# A helical minibinder against a bacterial cupin domain protein

Target, a bacterial cupin domain-containing protein: MTAPDSPRVPGRAPAFTSRHDDDPPWFAVRSQRNADGTESHVWEQWVAFSVDPLYLALFARWDPGMVVRRHGHHSPHTLTVLEGSLTCEGRELGPGAHIELPLGAAFGPFVAGPEGVHCYEVMMGDPRSWSDEPEAMAAVLAERGVEPLPDPPIELPAGLEDLRAVFSAPRPVPEEPR

Starting binder, 73 residues: MSEEEKEKRERRVRMAVMLFVIKFAENVEDVDDDEEFYEELEDLIEKIEEILDKEGIDLEIDKEILVKAYEAR

Computed backbone of the complex, before any changes:
Amino acid sequence: MTAPDSPRVPGRAPAFTSRHDDDPPWFAVRSQRNADGTESHVWEQWVAFSVDPLYLALFARWDPGMVVRRHGHHSPHTLTVLEGSLTCEGRELGPGAHIELPLGAAFGPFVAGPEGVHCYEVMMGDPRSWSDEPEAMAAVLAERGVEPLPDPPIELPAGLEDLRAVFSAPRPVPEEPR
Amino acid sequence: MSEEEKEKRERRVRMAVMLFVIKFAENVEDVDDDEEFYEELEDLIEKIEEILDKEGIDLEIDKEILVKAYEAR
């Protein structure tokens, strides 16, 4: 019997992934209706998610003309453009561009370019987002004739009916302030 | 189903679950009752873990970490 080397549980094995594959899966996480009646989505592929320590790294694809709200995260965040372009705060950002979003800061709204944008994002902690300045978002949506849609359902493989029921259940937490 | 297909299916289920849990935790921004939030999150995670156990899908969700992140906001 040997003494433990550390109080920490042994780490996870390295994972080798590519944004050009469908494993890990790509999920549509936002939707909008464009002025021409088509839909655009934000797609995310979660390539590194850890609960302890908490962090998330993902590849994202924003379909052409996708508008993303002004927001911050509950952790420091970086975004690197890999392909296509996006516009943020009057700046057009193409491949190789990088944004550092410090904790407490917000950026956006964003508009994906005419060929969309592919990017790599890291949340160095809690990945949940918060938003402000809804009138700035509303102005961009109105100018472009874009309507936000409810978030797409989270797709599950065939079967899993009990899990689908959980995903579809009404939220039990009260929505009003006490 | 091949072993590779089974592993791919499990990864998709795990990611879908984690996306769902994170969105749930994000959507309680206006709840001022930490105890009620804790209870709902714990019940949700326990229910999901029970379902995944029946499906043979290995996933542990540490609700305490998500709570700590919520409290730090």
């Amino acid at each position: 019997m040997t003494a433990p080397d550390s109080p920490r549980v042994p780490g996870r094995a390295p994972a080798f992934t590519s944004r050009h594959d469908d494993d890990p899966p790509w999920f549509a996480v936002r939707s909008q209706r464009n002025a021409d009646g088509t839909e655009s989505h934000v797609w995310e592929q979660w390539v590194a998610f850890s609960v302890d320590p908490l962090y998330l790294a993902l590849f994202a694809r924003w379909d052409p003309g996708m508008v993303v709200r002004r927001h911050g995260h509950h952790s420091p965040h970086t975004l690197t453009v890999l392909e296509g372009s996006l516009t943020c705060e009057g700046r057009e950002l193409g491949p190789g561009a990088h944004i550092e979003l410090p904790l407490g800061a917000a950026f956006g709204p964003f508009v994906a370019g005419p060929e969309g944008v592919h990017c790599y994002e890291v949340m160095m902690g809690d990945p949940r987002s918060w938003s402000d300045e809804p009138e700035a978002m509303a102005a961009v949506l109105a100018e472009r004739g874009v309507e936000p849609l409810p978030d797409p359902p989270i797709e599950l493989p065939a079967g899993l009916e009990d899990l689908r029921a959980v995903f579809s259940a009404p939220r039990p937490v009260p929505e009003e302030p006490r | 189903m091949s072993e590779e297909e089974k592993e791919k299916r499990e990864r998709r289920v795990r990611m879908a679950v984690m996306l769902f849990v994170i969105k749930f935790a994000e959507n309680v921004e206006d709840v001022d009752d930490d105890e009620e939030f804790y209870e709902e999150l714990e019940d949700l995670i326990e229910k999901i873990e029970e379902i995944l156990d029946k499906e043979g899908i290995d996933l542990e969700i540490d609700k305490e970490i998500l709570v700590k992140a919520y409290e730090a906001r």

The site combined target strand residues F27, W46 and F49 with helical residues L163, V166 and F167 and the surrounding loops. The binder laid its first helix across this largely hydrophobic surface, flanked by helices 2 and 3. All structures and effects on binding described here came from computational prediction, not from experiment.

Each variant was built on the reference, meaning the best design up to that point, and compared with it. Substitutions always refer to the binder.

## Helix 1 and the adjoining face of helix 2

The first variant combined L19M, F20Y, A25L and L44A. L19 had rested on target F27, V29, W46 and I154, and F20 on target I154, V166 and F167. A25 had packed and hydrogen-bonded through its backbone to target R128, while L44 grazed target V166. Predicted affinity increased, and this variant became the reference. M19 kept the same partners, Y20 retained only F167, and L25 and A44 made marginal contact. Flexible methionine may have fitted the aromatic patch better, but no substitution could be credited individually.

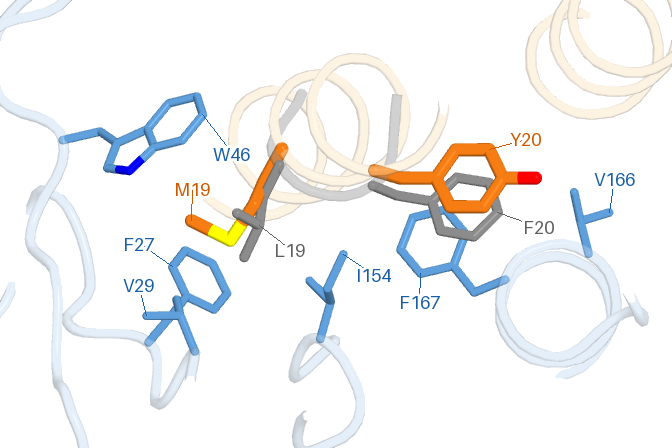
L19M and F20Y near target F27, W46, I154 and F167, with old side chains gray, new ones orange and target residues blue. Here and below, any dashes link polar atoms that lie close in one sampled model; the text follows the consensus of the predictions, so the two can differ.

E26N replaced a glutamate that packed on target R128, hydrogen-bonded to target S129 and formed a salt bridge with target R178. The modelled interaction became much weaker. The binder shifted, and N26 kept only the R128 contact. A shorter, neutral side chain probably could not maintain this polar network.

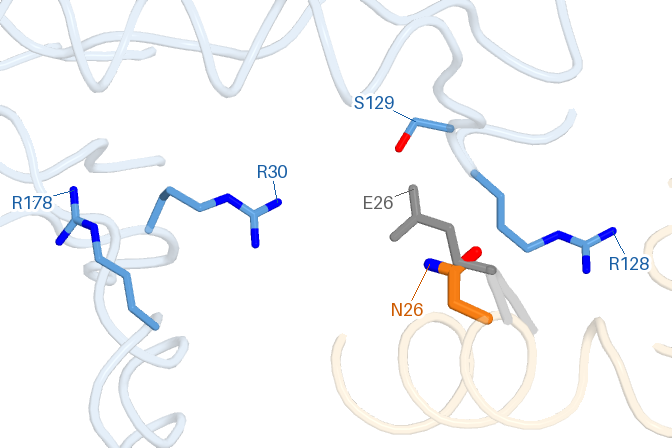
E26N beside target R30, R128, S129 and R178.

R12Q, M18A, L25G and F37M were made together. R12 had touched target P25 and P157, M18 target F49, and F37 target P172, while L25 brushed target R128. The set was predicted to impair binding. All four positions kept their partners, although binder V17 lost target F167. A smaller surface at 18 or helix-loosening glycine at 25 could have been responsible.

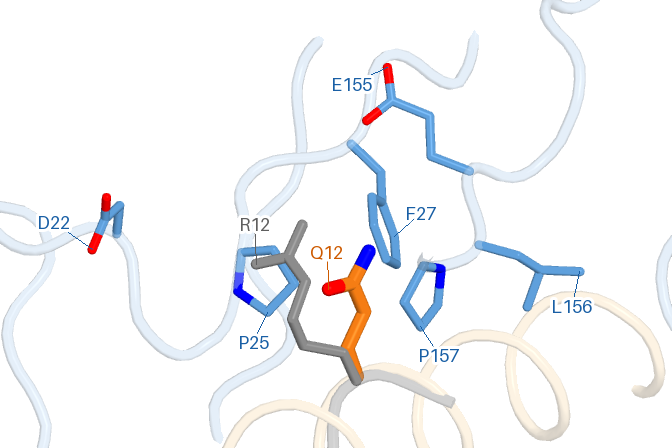
R12Q near target P25, E155 and P157.

Another variant carried R9I, M15N, E40L and A44L. R9 had packed on target P157 and hydrogen-bonded to the backbone of target A158, and M15 had lain on target F27 and W46. E40 had contacted target P172, and A44 had only just reached target V166. Predicted affinity fell sharply. N15 merely grazed target W46 and F49, and the other new residues found no stable partner. Placing a polar amide against aromatic rings was one plausible cost among several.

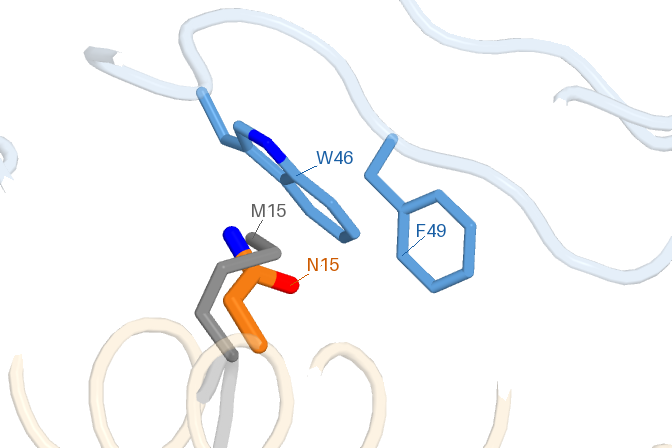
M15N near target W46 and F49, with the old binder superposed on the new pose.

## The binder's loop and the latter half of helix 1

E60K reversed the charge of a loop residue with no persistent target contact. Predicted affinity was essentially unchanged, and the reference was kept. K60 also lay clear of the target, which probably explained the indifference.

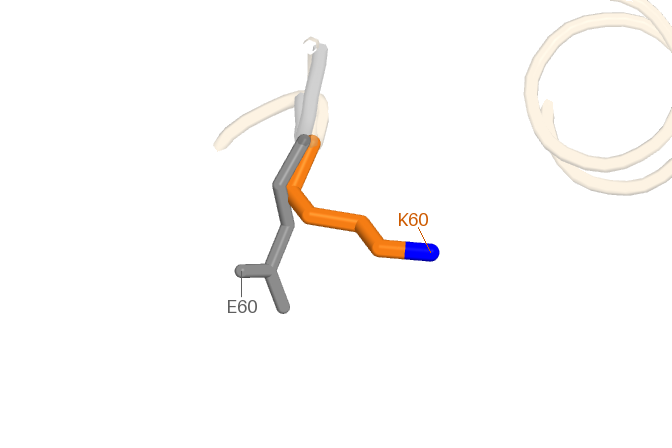
E60K, with no target residue close enough to be drawn.

E26D shortened by one methylene the glutamate that reached target R128, S129 and R178. This was predicted to destabilize the complex severely. No reliable binding arrangement emerged, so new contacts could not be assigned. Together with E26N, the result suggested that glutamate's reach mattered and that negative charge alone was insufficient.

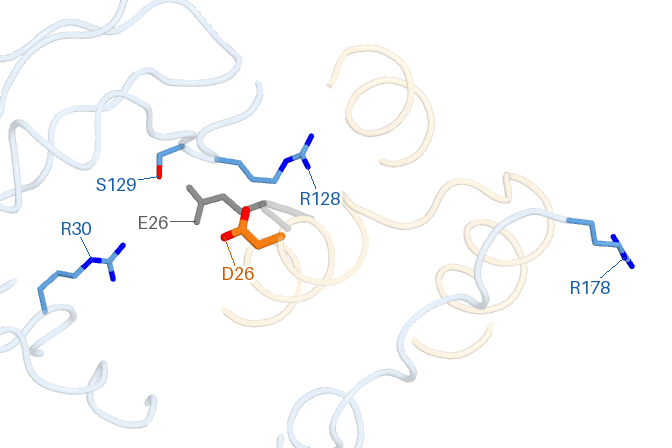
E26D with target R30, R128, S129 and R178.

R9I, M15F, M19P and L25A altered four positions along helix 1. R9 had engaged target P157 and A158, the methionines had covered the patch around target F27 and W46, and L25 had skimmed target R128. The modelled interaction was far weaker, and the binder could not be placed with confidence. Proline lacks the amide hydrogen needed within a helix, making M19P a likely but unisolated cause.

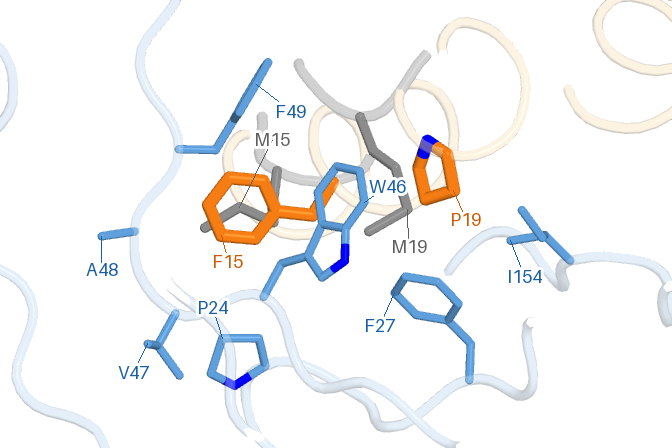
M15F and M19P near target F27, W46, F49 and I154.

M19Y put an aromatic ring where methionine had nestled among target F27, V29, W46 and I154. Predicted affinity decreased steeply. Y19 touched the same residues, but binder A16 lost target F27 and F167, and binder K8 lost its salt bridge to target D22. The rigid ring may have propped the helix away from a surface that accommodated leucine and methionine.

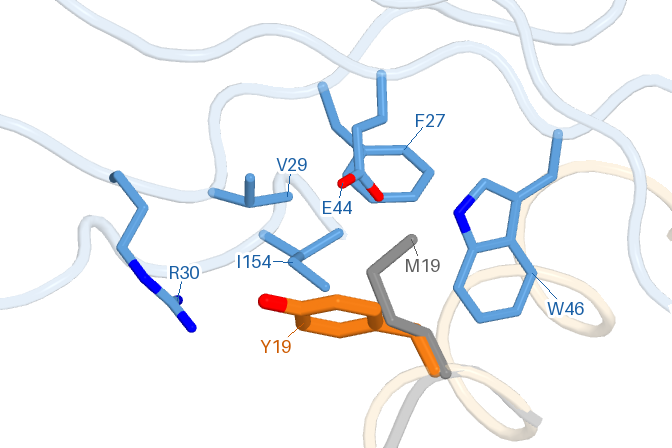
M19Y among target F27, V29, W46 and I154.

## Helix 2 and the periphery of the interface

K47I replaced a helix 2 lysine that lay against target V166. It was predicted to improve binding, and the variant became the new reference. I47 itself hardly touched V166. Instead the binder shifted: its R11 gained target F49 and its R14 gained target R12, while its R9 and V13 left target P157. Removing a charge beside a hydrophobic surface may have helped, but the local contacts did not explain the gain.

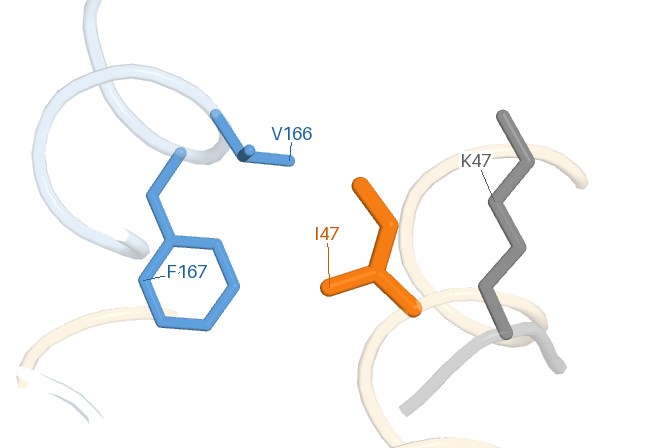
K47I near target V166 and F167, with the old binder superposed on the new pose.

R9E, A16G, E60R and I61V were introduced together. R9 had hydrogen-bonded to the backbone of target A158, and I61 had packed on target V51. A16 had lightly touched target L156, P157 and L160, as had E60 target D52. The modelled interaction weakened greatly. The binder moved, positions 9, 60 and 61 lost steady contact, and G16 only brushed the target. Glutamate cannot donate arginine's hydrogen bond, and the smaller residues at 16 and 61 may have added to the loss.

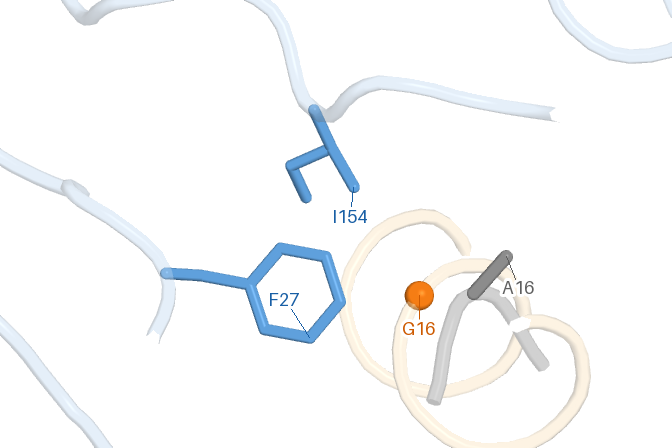
A16G near target F27 and I154, with the old binder superposed on the new pose.

N27D added a charge to helix 1 at a position without a regular target partner. Predicted binding stayed about the same, and the substitution was not retained. D27 likewise made no lasting contact, consistent with a position outside the interface.

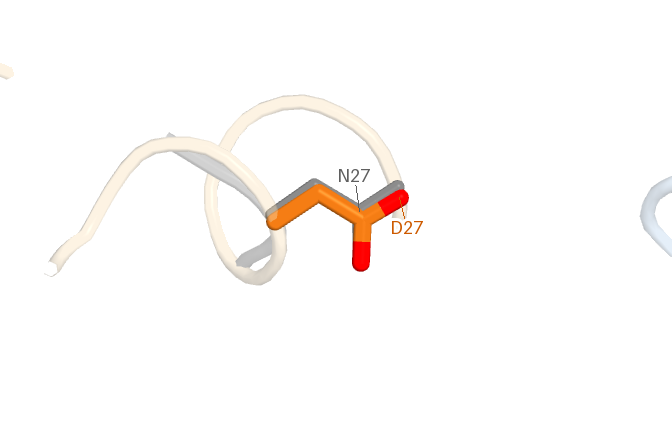
N27D, with no target residue near enough to show.

## Around target W46, F49 and V51

I22L exchanged isomers at a position packed against target W46 and P127. Predicted affinity decreased. L22 kept P127 but lost W46, and binder E26 came off target R128. Since the two side chains are similar in size and hydrophobicity, isoleucine's branching close to the backbone probably provided the better fit.

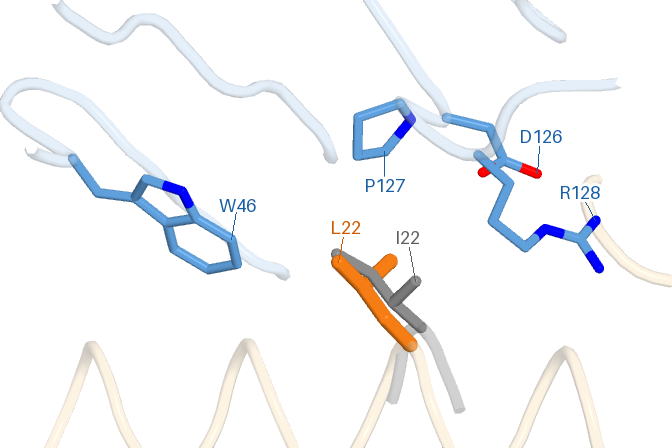
I22L beside target W46, P127 and R128.

I61N made polar the loop residue that rested on target V51. The substitution was predicted to impair binding severely. N61 held no steady contact, the binder moved, and its R9 and R14 lost their hydrogen bonds to the target backbone. I61 appeared to be a hydrophobic anchor, an interpretation also compatible with the lost contact in the I61V combination.

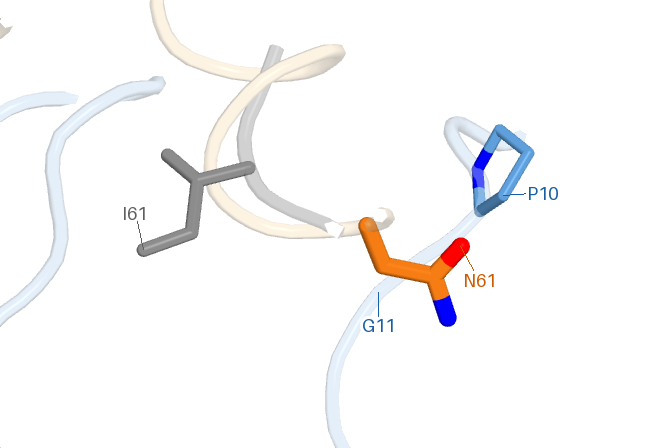
I61N near target P10 and G11, with the old binder superposed on the new pose.

R11A, E26R, I51V and L66R spanned all three helices. R11 had formed a salt bridge with target D23 and packed on target F49. E26 had touched target R128, I51 target L163, and L66, faintly, target V51. Predicted affinity dropped markedly. In the displaced binder, A11 and R66 lacked partners, V51 scarcely reached target L163, and R26 lay near the positive target R178. Repulsion and the lost salt bridge may both have contributed.

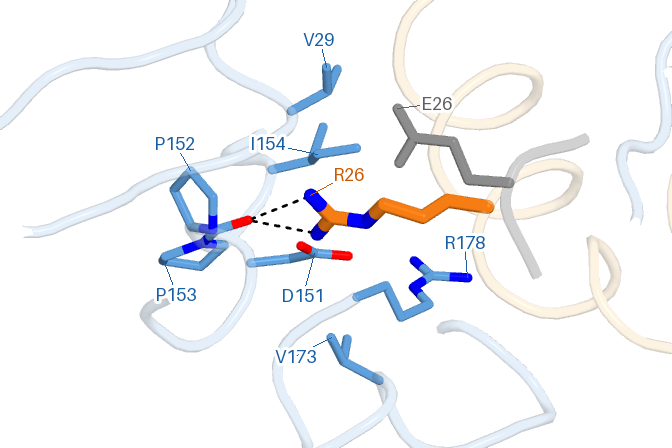
E26R near target D151, I154 and R178, with the old binder superposed on the new pose.

R9Y, R14K, D62E and I65M formed another set. R9 had hydrogen-bonded to target A158, while R14 had packed on target R12 and F49 and hydrogen-bonded to the F49 backbone. The backbone of D62 had bonded to target D52, and I65 had lain on target D52 and L54. The complex was predicted to be much less stable. The binder shifted, leaving K14 without a partner, Y9 on target P157 and L160, E62 on target V51, and M65 on target F49 and V51. The new packing apparently did not repay the lost hydrogen bonds.

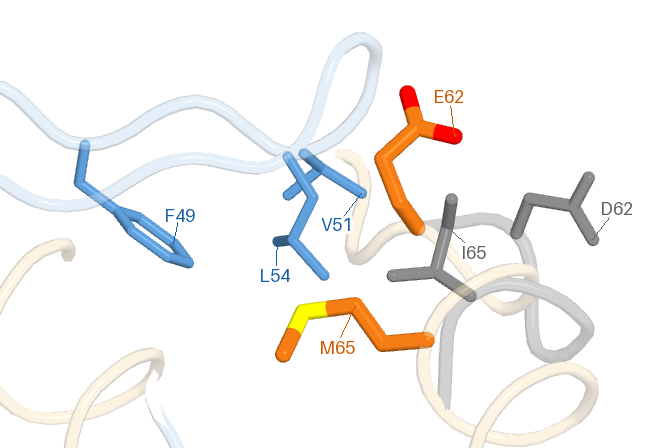
I65M and D62E near target F49, V51 and L54, with the old binder superposed on the new pose.

R14K was then made alone, replacing the arginine that contacted target R12 and F49. The modelled interaction became weaker. K14 still touched F49 but lost the backbone hydrogen bond and the R12 contact. With charge conserved, the likely difference was arginine's flat guanidinium group, which can both stack and donate hydrogen bonds.

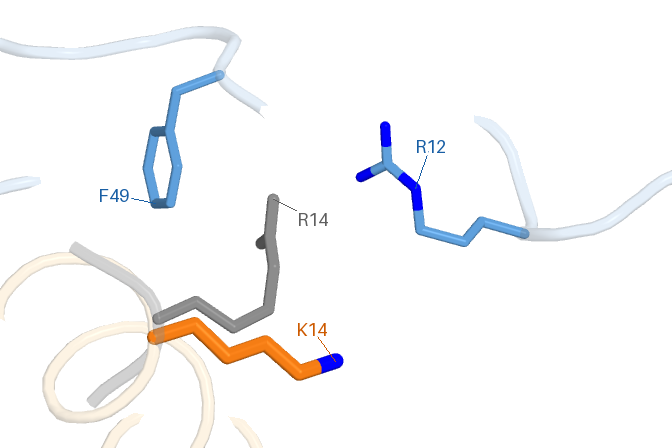
R14K beside target R12 and F49.

## What the target asks of a binder

The best design carried L19M, F20Y, A25L, L44A and K47I. Its predicted affinity was far higher than that of the starting binder, and its interface was modelled with confidence.

Final binder: MSEEEKEKRERRVRMAVMMYVIKFLENVEDVDDDEEFYEELEDAIEIIEEILDKEGIDLEIDKEILVKAYEAR

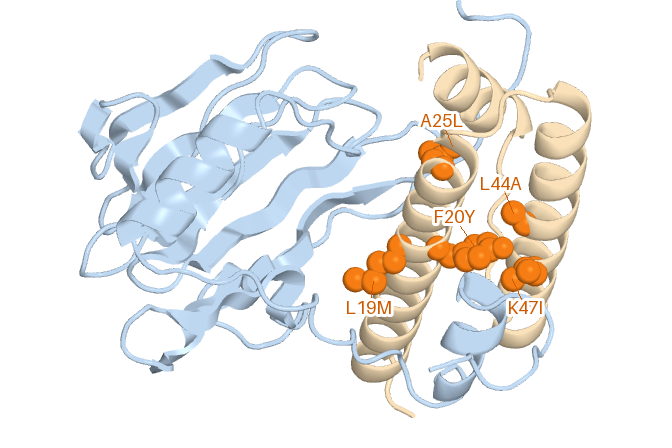
The whole final complex, with the target pale blue, the binder pale orange and the side chains that differ from the start as orange spheres.

The predictions favored a hydrophobic face on helix 1, with binder M15, M18, M19 and I22 covering the patch around target F27, W46 and F49, and binder Y20 on target F167. Single substitutions supported methionine over tyrosine at 19 and isoleucine over leucine at 22. They also favored isoleucine over lysine at 47 and over asparagine at 61, the latter facing target V51.

Around this core, the predictions favored long charged side chains: glutamate at 26 by target R128, and arginine at 14 by target F49. Binder R9 and R11, paired with target A158 and D23, also seemed worth keeping, although they were changed only in combinations. Binder positions 27 and 60 tolerated the charge changes made there alone. The changes to avoid were shortening E26, adding a bulky ring at 19, making the hydrophobic anchors polar and, on less direct evidence, placing proline or glycine within helix 1.